Designing a helical minibinder against PscG

The site on PscG, a bacterial type 3 secretion chaperone, poses a problem of mixed chemistry. Leucine, isoleucine and tryptophan side chains lie along its helices among charged residues, so a binder must cover nonpolar surface without burying unpaired charges.

Target sequence: MDTSLIRELAELALAGSGQHCHEEALCIAEWLERLGQDEAARLIRISSLANQGRYQEALAFAHGNPWPALEPWFALCEWHLGLGAALDRRLAGLGGSSDPALADFAAGMRAQVRT

Starting minibinder: MSKKEKIAEALYKVYEEAGEDSSFEELLEEVKKSDDEEGIKKFVLRIIARLIDKLDEPKIEEFVKEVFSALKE

Folding the sequences together gives this model.
Amino acid sequence: MDTSLIRELAELALAGSGQHCHEEALCIAEWLERLGQDEAARLIRISSLANQGRYQEALAFAHGNPWPALEPWFALCEWHLGLGAALDRRLAGLGGSSDPALADFAAGMRAQVRT
Amino acid sequence: MSKKEKIAEALYKVYEEAGEDSSFEELLEEVKKSDDEEGIKKFVLRIIARLIDKLDEPKIEEFVKEVFSALKE
């Protein structure tokens, strides 16, 4: 399966989960898992759970997470749950990331949550 | 062909492959109910989820490629 096609499928599932198509998003995630596309599938599952307000269930995937691209979703879940200490630790780790997108996310979110 | 007609044609192909009983005209009317690109994407997602167990991976890939190609026009 082509990398650009996997990205387009993930974008479809994310758009659907933002519009209450969570069962459909789950079907796509399960299909991607059967095809060995575990990172894209996990992203869909986590974003769908977070969009449903199921933040604790989304955070169950955070332990041992091998994919840094998922970390912003975990930070958003911690923020919604009021888990300030966990959020601060996660954002500090992301701020040290070699990936500029993750470092920028962390800086932006730290600025937003600072009071 | 228009963007929505190309998408309806792609839908018709996968419906025939899956054994679904819908005409091109019915599928075109379903596509036309979507006001924007995000609505079309939502509709496409629902079709994939419904047909995913009835179609081989190459047919799903072909369908997705055809839809996204039409959306880029």
């Amino acid at each position: 399966m082509d990398t650009s096609l996997i990205r387009e499928l993930a974008e479809l599932a994310l758009a659907g989960s933002g519009q209450h198509c969570h069962e459909e998003a789950l079907c796509i995630a399960e299909w991607l898992e059967r095809l060995g596309q575990d990172e894209a599938a996990r992203l869909i599952r986590i974003s769908s759970l977070a969009n449903q307000g199921r933040y604790q269930e989304a955070l169950a995937f955070a332990h041992g997470n091998p994919w840094p691209a998922l970390e912003p979703w975990f930070a958003l879940c911690e923020w919604h749950l009021g888990l300030g200490a966990a959020l601060d630790r996660r954002l500090a780790g992301l701020g040290g990331s070699s990936d500029p997108a993750l470092a920028d996310f962390a800086a932006g979110m730290r600025a937003q949550v600072r009071t | 062909m228009s963007k929505k007609e190309k998408i309806a044609e792609a839908l018709y192909k996968v419906y025939e492959e899956a054994g679904e009983d819908s005409s091109f005209e019915e599928l075109l009317e379903e596509v036309k109910k979507s006001d924007d690109e995000e609505g079309i994407k939502k509709f496409v997602l629902r079709i994939i989820a419904r047909l995913i167990d009835k179609l081989d991976e190459p047919k799903i890939e072909e369908f997705v490629k055809e839809v996204f190609s039409a959306l880029k026009e």

All structures and binding effects here are computed, and however believable, none has been measured.

Binder helix 3 initially runs across target L12, C21, E24 and I28, while helix 4 meets target L5, E8 and W31. Each candidate is built on and compared with the reference, the best design so far. Substituted residues always belong to the binder, and the residues they touch to the target.

1. V44->W + R46->K + I52->L alters helix 3 residues that touch target L12, C21/E24 and W31, respectively. The candidate is a poorer predicted binder. No reliable complex emerges; tryptophan may be too bulky beside L12, although its effect is not isolated.

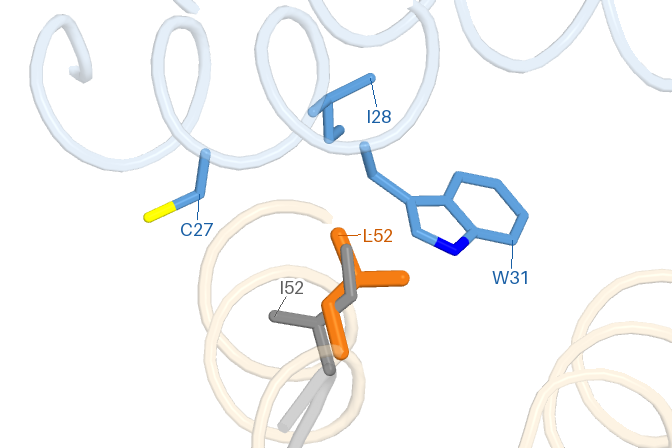
I52->L near target C27, I28 and W31, with the old side chain gray, the new one orange and target residues blue. Only one of the repeated predictions is pictured each time, with dashes for its possible hydrogen bonds; some don't hold up in repeat predictions, and the text doesn't count them.

2. E17->L replaces a helix 1 glutamate with no lasting target contact. This is predicted to boost binding greatly, and the candidate becomes the reference. The leucine also stays off the target, but binder R46 gains a salt bridge to target E24 and binder I48 shifts from target I28 to L9. The benefit is presumably indirect, perhaps through firmer packing of the binder's helices.

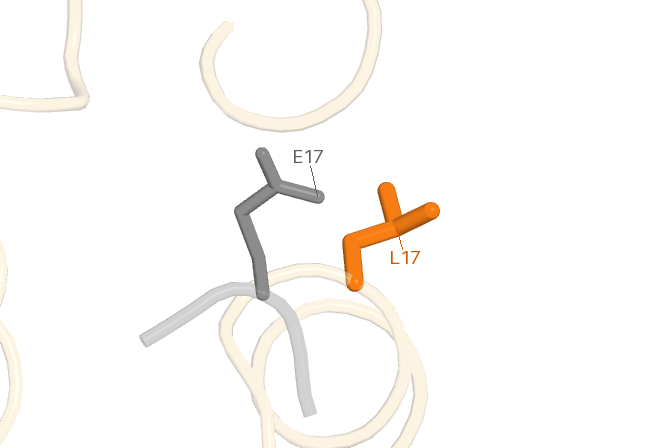
E17->L, with no target residue close enough to draw.

3. L45->Q + A49->L + K65->I + F68->W spans both interface helices. L45 touches target L12, A13, C21, E24 and I28; A49 meets E24 and C27; K65 pairs with D2; and F68 covers L5, E8, L9 and L12. A much poorer predicted binder results, with no dependable placement. Crowding and the removal of a charge pair are possible causes.

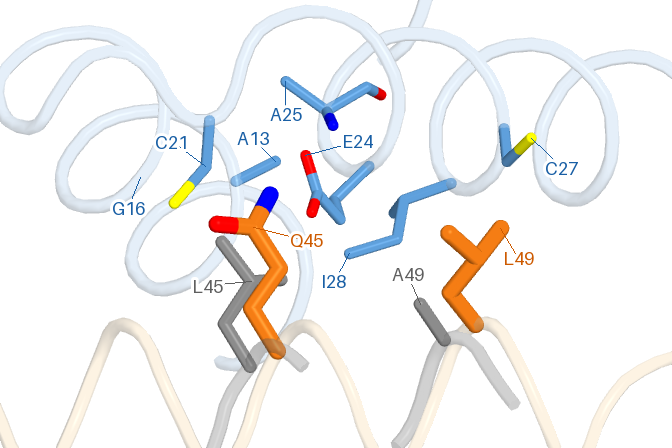
L45->Q and A49->L near target C21, E24, C27 and I28.

4. R46->Y + I52->Y + V64->W + K65->N replaces the partners of target E24 (R46) and D2 (K65), an isoleucine against C27, I28 and W31, and a valine grazing L5. The set is predicted to diminish binding sharply. The pose is uncertain, plausibly because bulky rings arrive as salt bridges are removed.

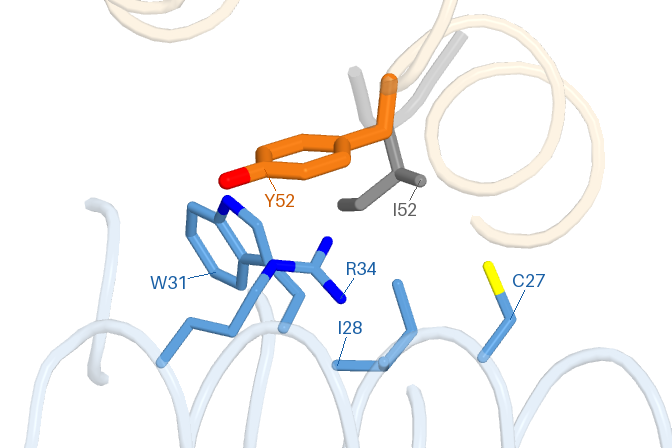
I52->Y, overlaid on the reference pose, near target C27, I28, W31 and R34.

5. In E38->S + K41->L + L55->I + V64->Y, the original residues hydrogen-bond to target Q19, touch L12, touch W31 and graze L5, respectively. The candidate is a far poorer predicted binder. Binder L41 and I55 reach more of the target, but S38 loses the hydrogen bond and Y64 finds no stable partner. Broader nonpolar contact apparently fails to compensate.

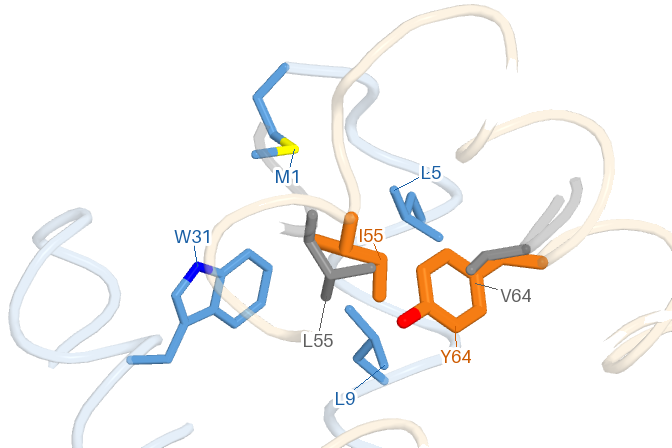
L55->I and V64->Y near target M1, L5, L9 and W31.

6. K42->D + E61->Q + F68->W changes a lysine against target C21, a glutamate hydrogen-bonded to the D2 backbone, and the phenylalanine covering L5, E8, L9 and L12. Predicted binding is greatly diminished. Binder W68 retains only E8 and L12, Q61 lacks the hydrogen bond, and the salt bridge from binder R46 to target E24 disappears. The larger ring may fit this patch less well.

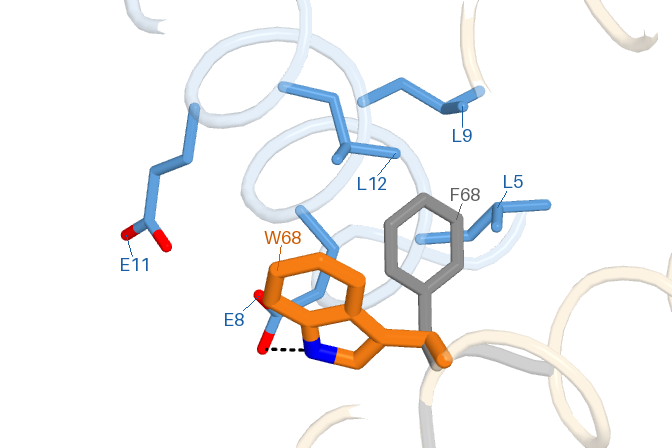
F68->W beside target L5, E8, L9, E11 and L12.

7. D53->Y + E61->F + F68->Y replaces the salt-bridge partner of target R34, the glutamate beside M1, D2 and L5, and the same phenylalanine. This gives a poorer predicted binder. Binder F61 spreads onto target I6, L9, W31 and L35, but Y53 only brushes C27 and Y68 leaves L5 and L9. Lost polar bonds and the shifted ring may outweigh the added packing.

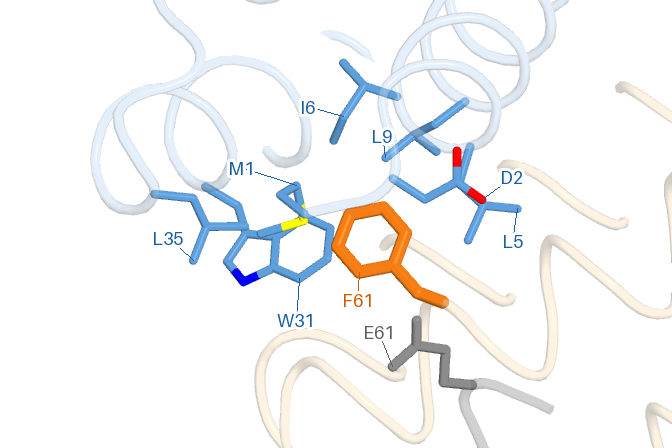
E61->F among target M1, L5, I6, L9, W31 and L35.

8. L45->I + R46->L + I48->V + F68->D alters helix 3 contacts with target L12, E24, I28 and L9, along with the helix 4 ring. The combination is predicted to diminish binding heavily, and no trustworthy pose remains. Aspartate would likely be ill suited to target leucines and repelled by nearby E8.

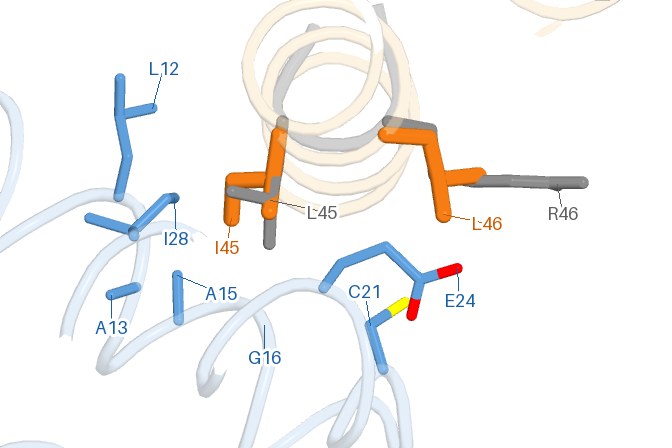
L45->I and R46->L near target L12, C21, E24 and I28.

9. K41->M + L55->M + K72->R changes residues that touch target L12, touch W31 and pair with E8, respectively. The candidate is a much poorer predicted binder and cannot be placed with confidence. The known contacts offer no clear explanation, since arginine keeps the charge and methionine can pack on nonpolar surface.

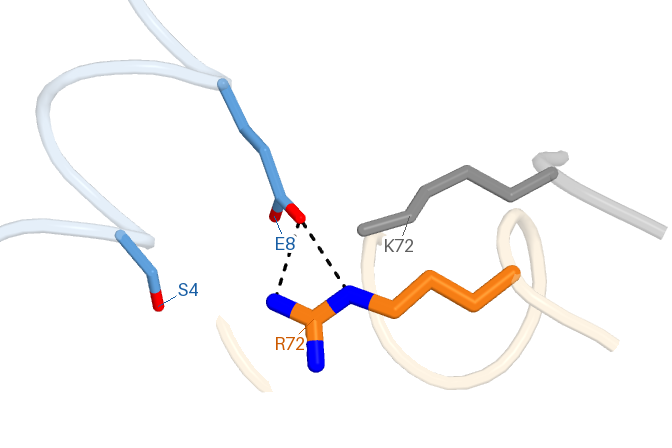
K72->R near target S4 and E8.

10. D56->S changes a residue in the loop before helix 4 that just brushes target M1. On its own, it is predicted to diminish binding greatly. The serine has no stable partner, and bonds from binder D53 to target R34 and from binder E61 to the D2 backbone vanish. The aspartate may help set the loop's shape and thus the position of both helices.

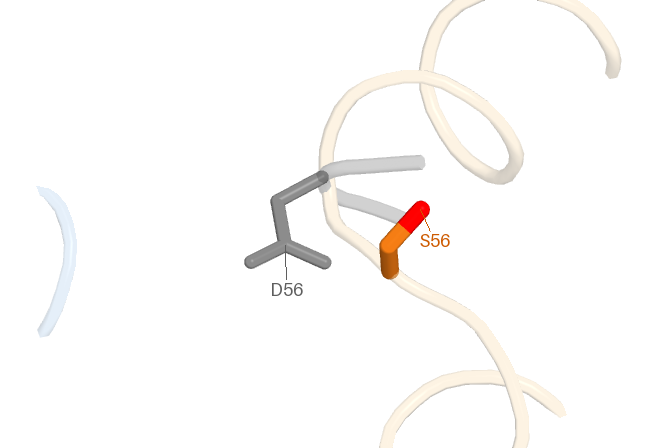
D56->S, with the old binder overlaid on the new pose and no target residue near enough to draw.

11. I60->V shortens a helix 4 residue that has no persistent target contact in the reference. The result is a poorer predicted binder, although the valine touches target W31. The contacts do not explain this; isoleucine may better support the binder's own packing.

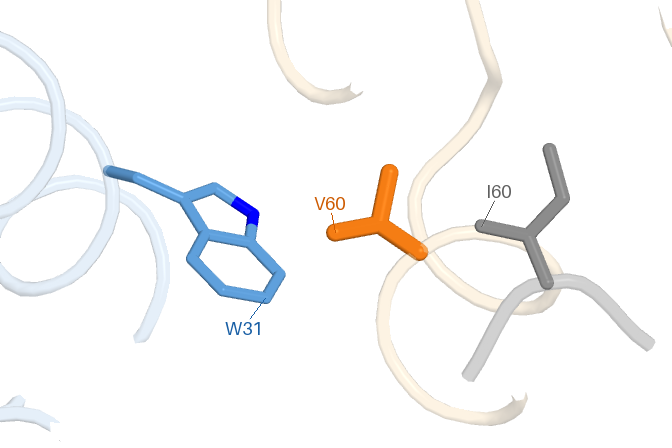
I60->V near target W31, with the old binder overlaid on the new pose.

12. L45->E + R46->H + F68->H + K72->D replaces the leucine and phenylalanine flanking target L12 and the basic partners of E24 and E8. A large drop in binding is predicted, with no credible complex. The new carboxylates would face target glutamates, making repulsion a likely contributor.

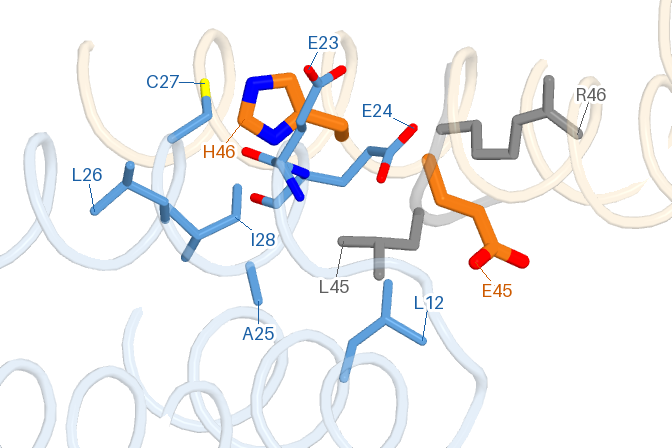
L45->E and R46->H, overlaid on the reference pose, near target L12, E24, C27 and I28.

13. E20->D + K42->A + F43->E + L45->A combines two positions lacking target contacts, 20 and 43, with the lysine on target C21 and the leucine spanning L12 to I28. This candidate is a better predicted binder and becomes the reference. Binder A42 touches Q19 and A45 only L12, while binder K41 gains target A15 and a salt bridge to E11; the bridge to R34 is lost. Small side chains may let helix 3 settle differently, though no substitution can be credited alone.

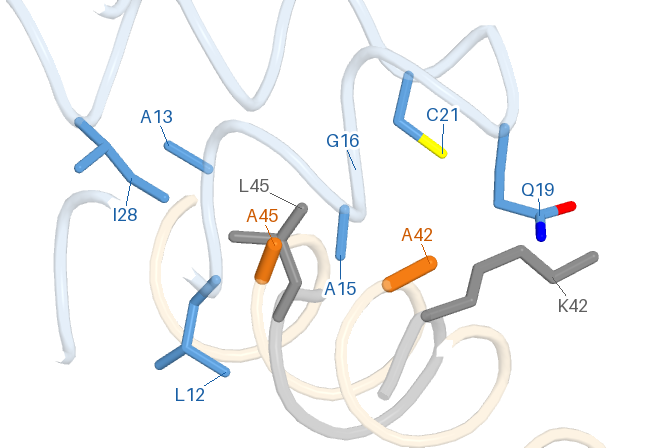
L45->A and K42->A near target L12, A15, G16, Q19 and C21.

14. K32->E + S34->A + R46->K changes two binder residues away from the target and the arginine touching C21 and E24. The trio is predicted to boost binding and is carried forward as the reference. Binder K46 keeps the same partners and the others still have none, so contacts do not account for the gain. Lysine, also present in candidate 1, is evidently tolerable in this setting.

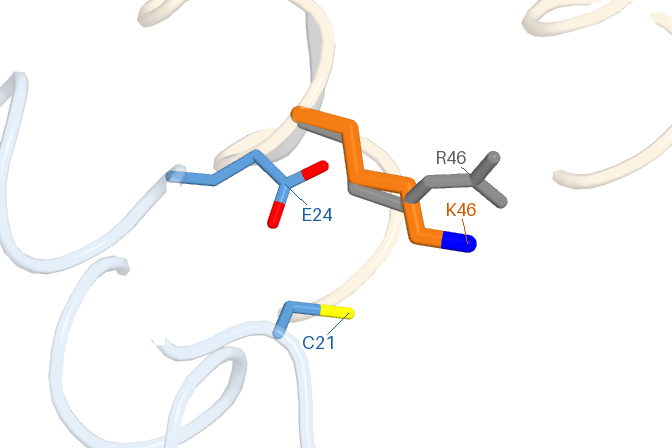
R46->K beside target C21 and E24.

15. A42->F + A45->S + E57->M + F68->E alters contacts with target A15/Q19, L12, W31/L35 and E8/E11/L12, respectively. The candidate is a far poorer predicted binder, with an unresolved pose. Phenylalanine may crowd helix 3, and binder E68 would sit among like charges.

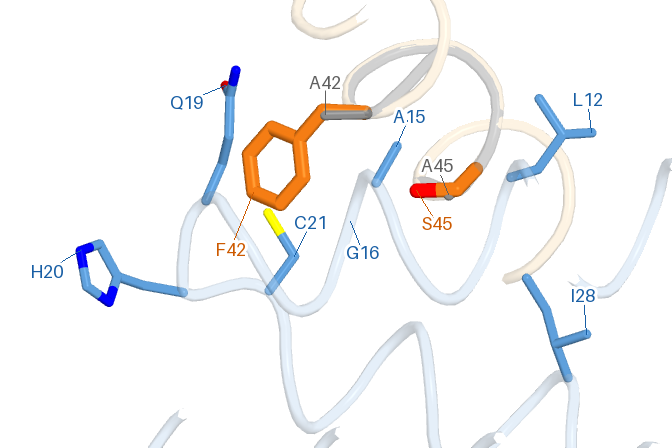
A45->S and A42->F, overlaid on the reference pose, near target L12, A15, G16 and Q19.

16. K46->V + A49->V + I52->V + F68->G changes residues touching target C21/E24, E24, C27/I28/W31 and E8/E11/L12, respectively. These substitutions are predicted to diminish binding strongly. Binder V49 gains C27, but V46 keeps only E24, V52 only W31, and G68 scarcely reaches E8. Lost packing and the weaker helix preference of valine and glycine probably contribute.

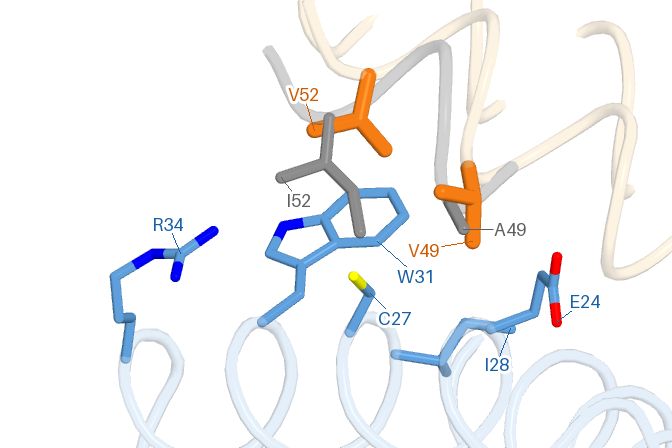
I52->V and A49->V near target E24, C27, I28 and W31.

17. A45->N + I48->S + E61->P + F68->M replaces residues against target L12, I28, M1/L5 and E8/E11/L12, respectively. The outcome is a much poorer predicted binder with no reliable docking. Polar groups would face nonpolar surface, and proline may disrupt helix 4.

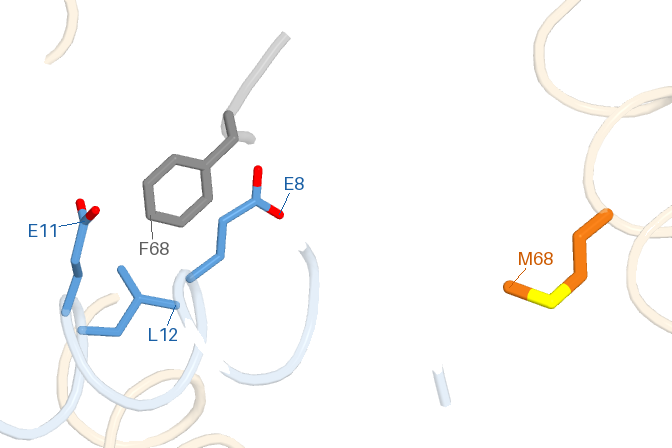
F68->M, overlaid on the reference pose, near target E8, E11 and L12.

Candidate 14 is the best overall, a far better predicted binder than the start, with a confidently modelled interface. It carries E17->L + E20->D + K32->E + S34->A + K42->A + F43->E + L45->A + R46->K.

Final sequence: MSKKEKIAEALYKVYELAGDDSSFEELLEEVEKADDEEGIKAEVAKIIARLIDKLDEPKIEEFVKEVFSALKE

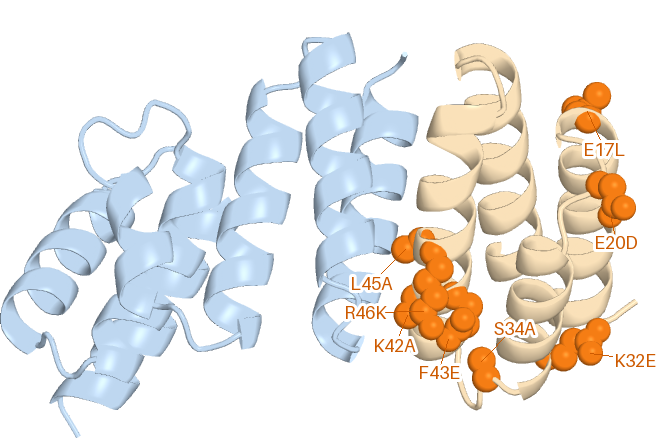
The final complex, with the target pale blue, the binder pale orange and side chains that differ from the start as orange spheres.

The predictions favor compact nonpolar side chains along binder helix 3: A42 by target A15 and Q19, V44 and A45 on L12, and I48 and I52 over I28 and, for the latter, W31. They also favor basic residues at binder 41 and 46, facing target E11 and E24. On helix 4, binder I60 meets target W31, V64 covers L5, L9 and L12, and F68 lies against E8, E11 and L12. Every candidate replacing F68 is a poorer predicted binder, although each carries other substitutions too.

Single substitutions support L17, D56 and I60, so positions with little direct contact also matter. The grouped results suggest avoiding bulky rings at binder 44, 52 and 64, polar groups at 45 and 48, acids facing target E8 or E24, and glycine or proline within helix 4.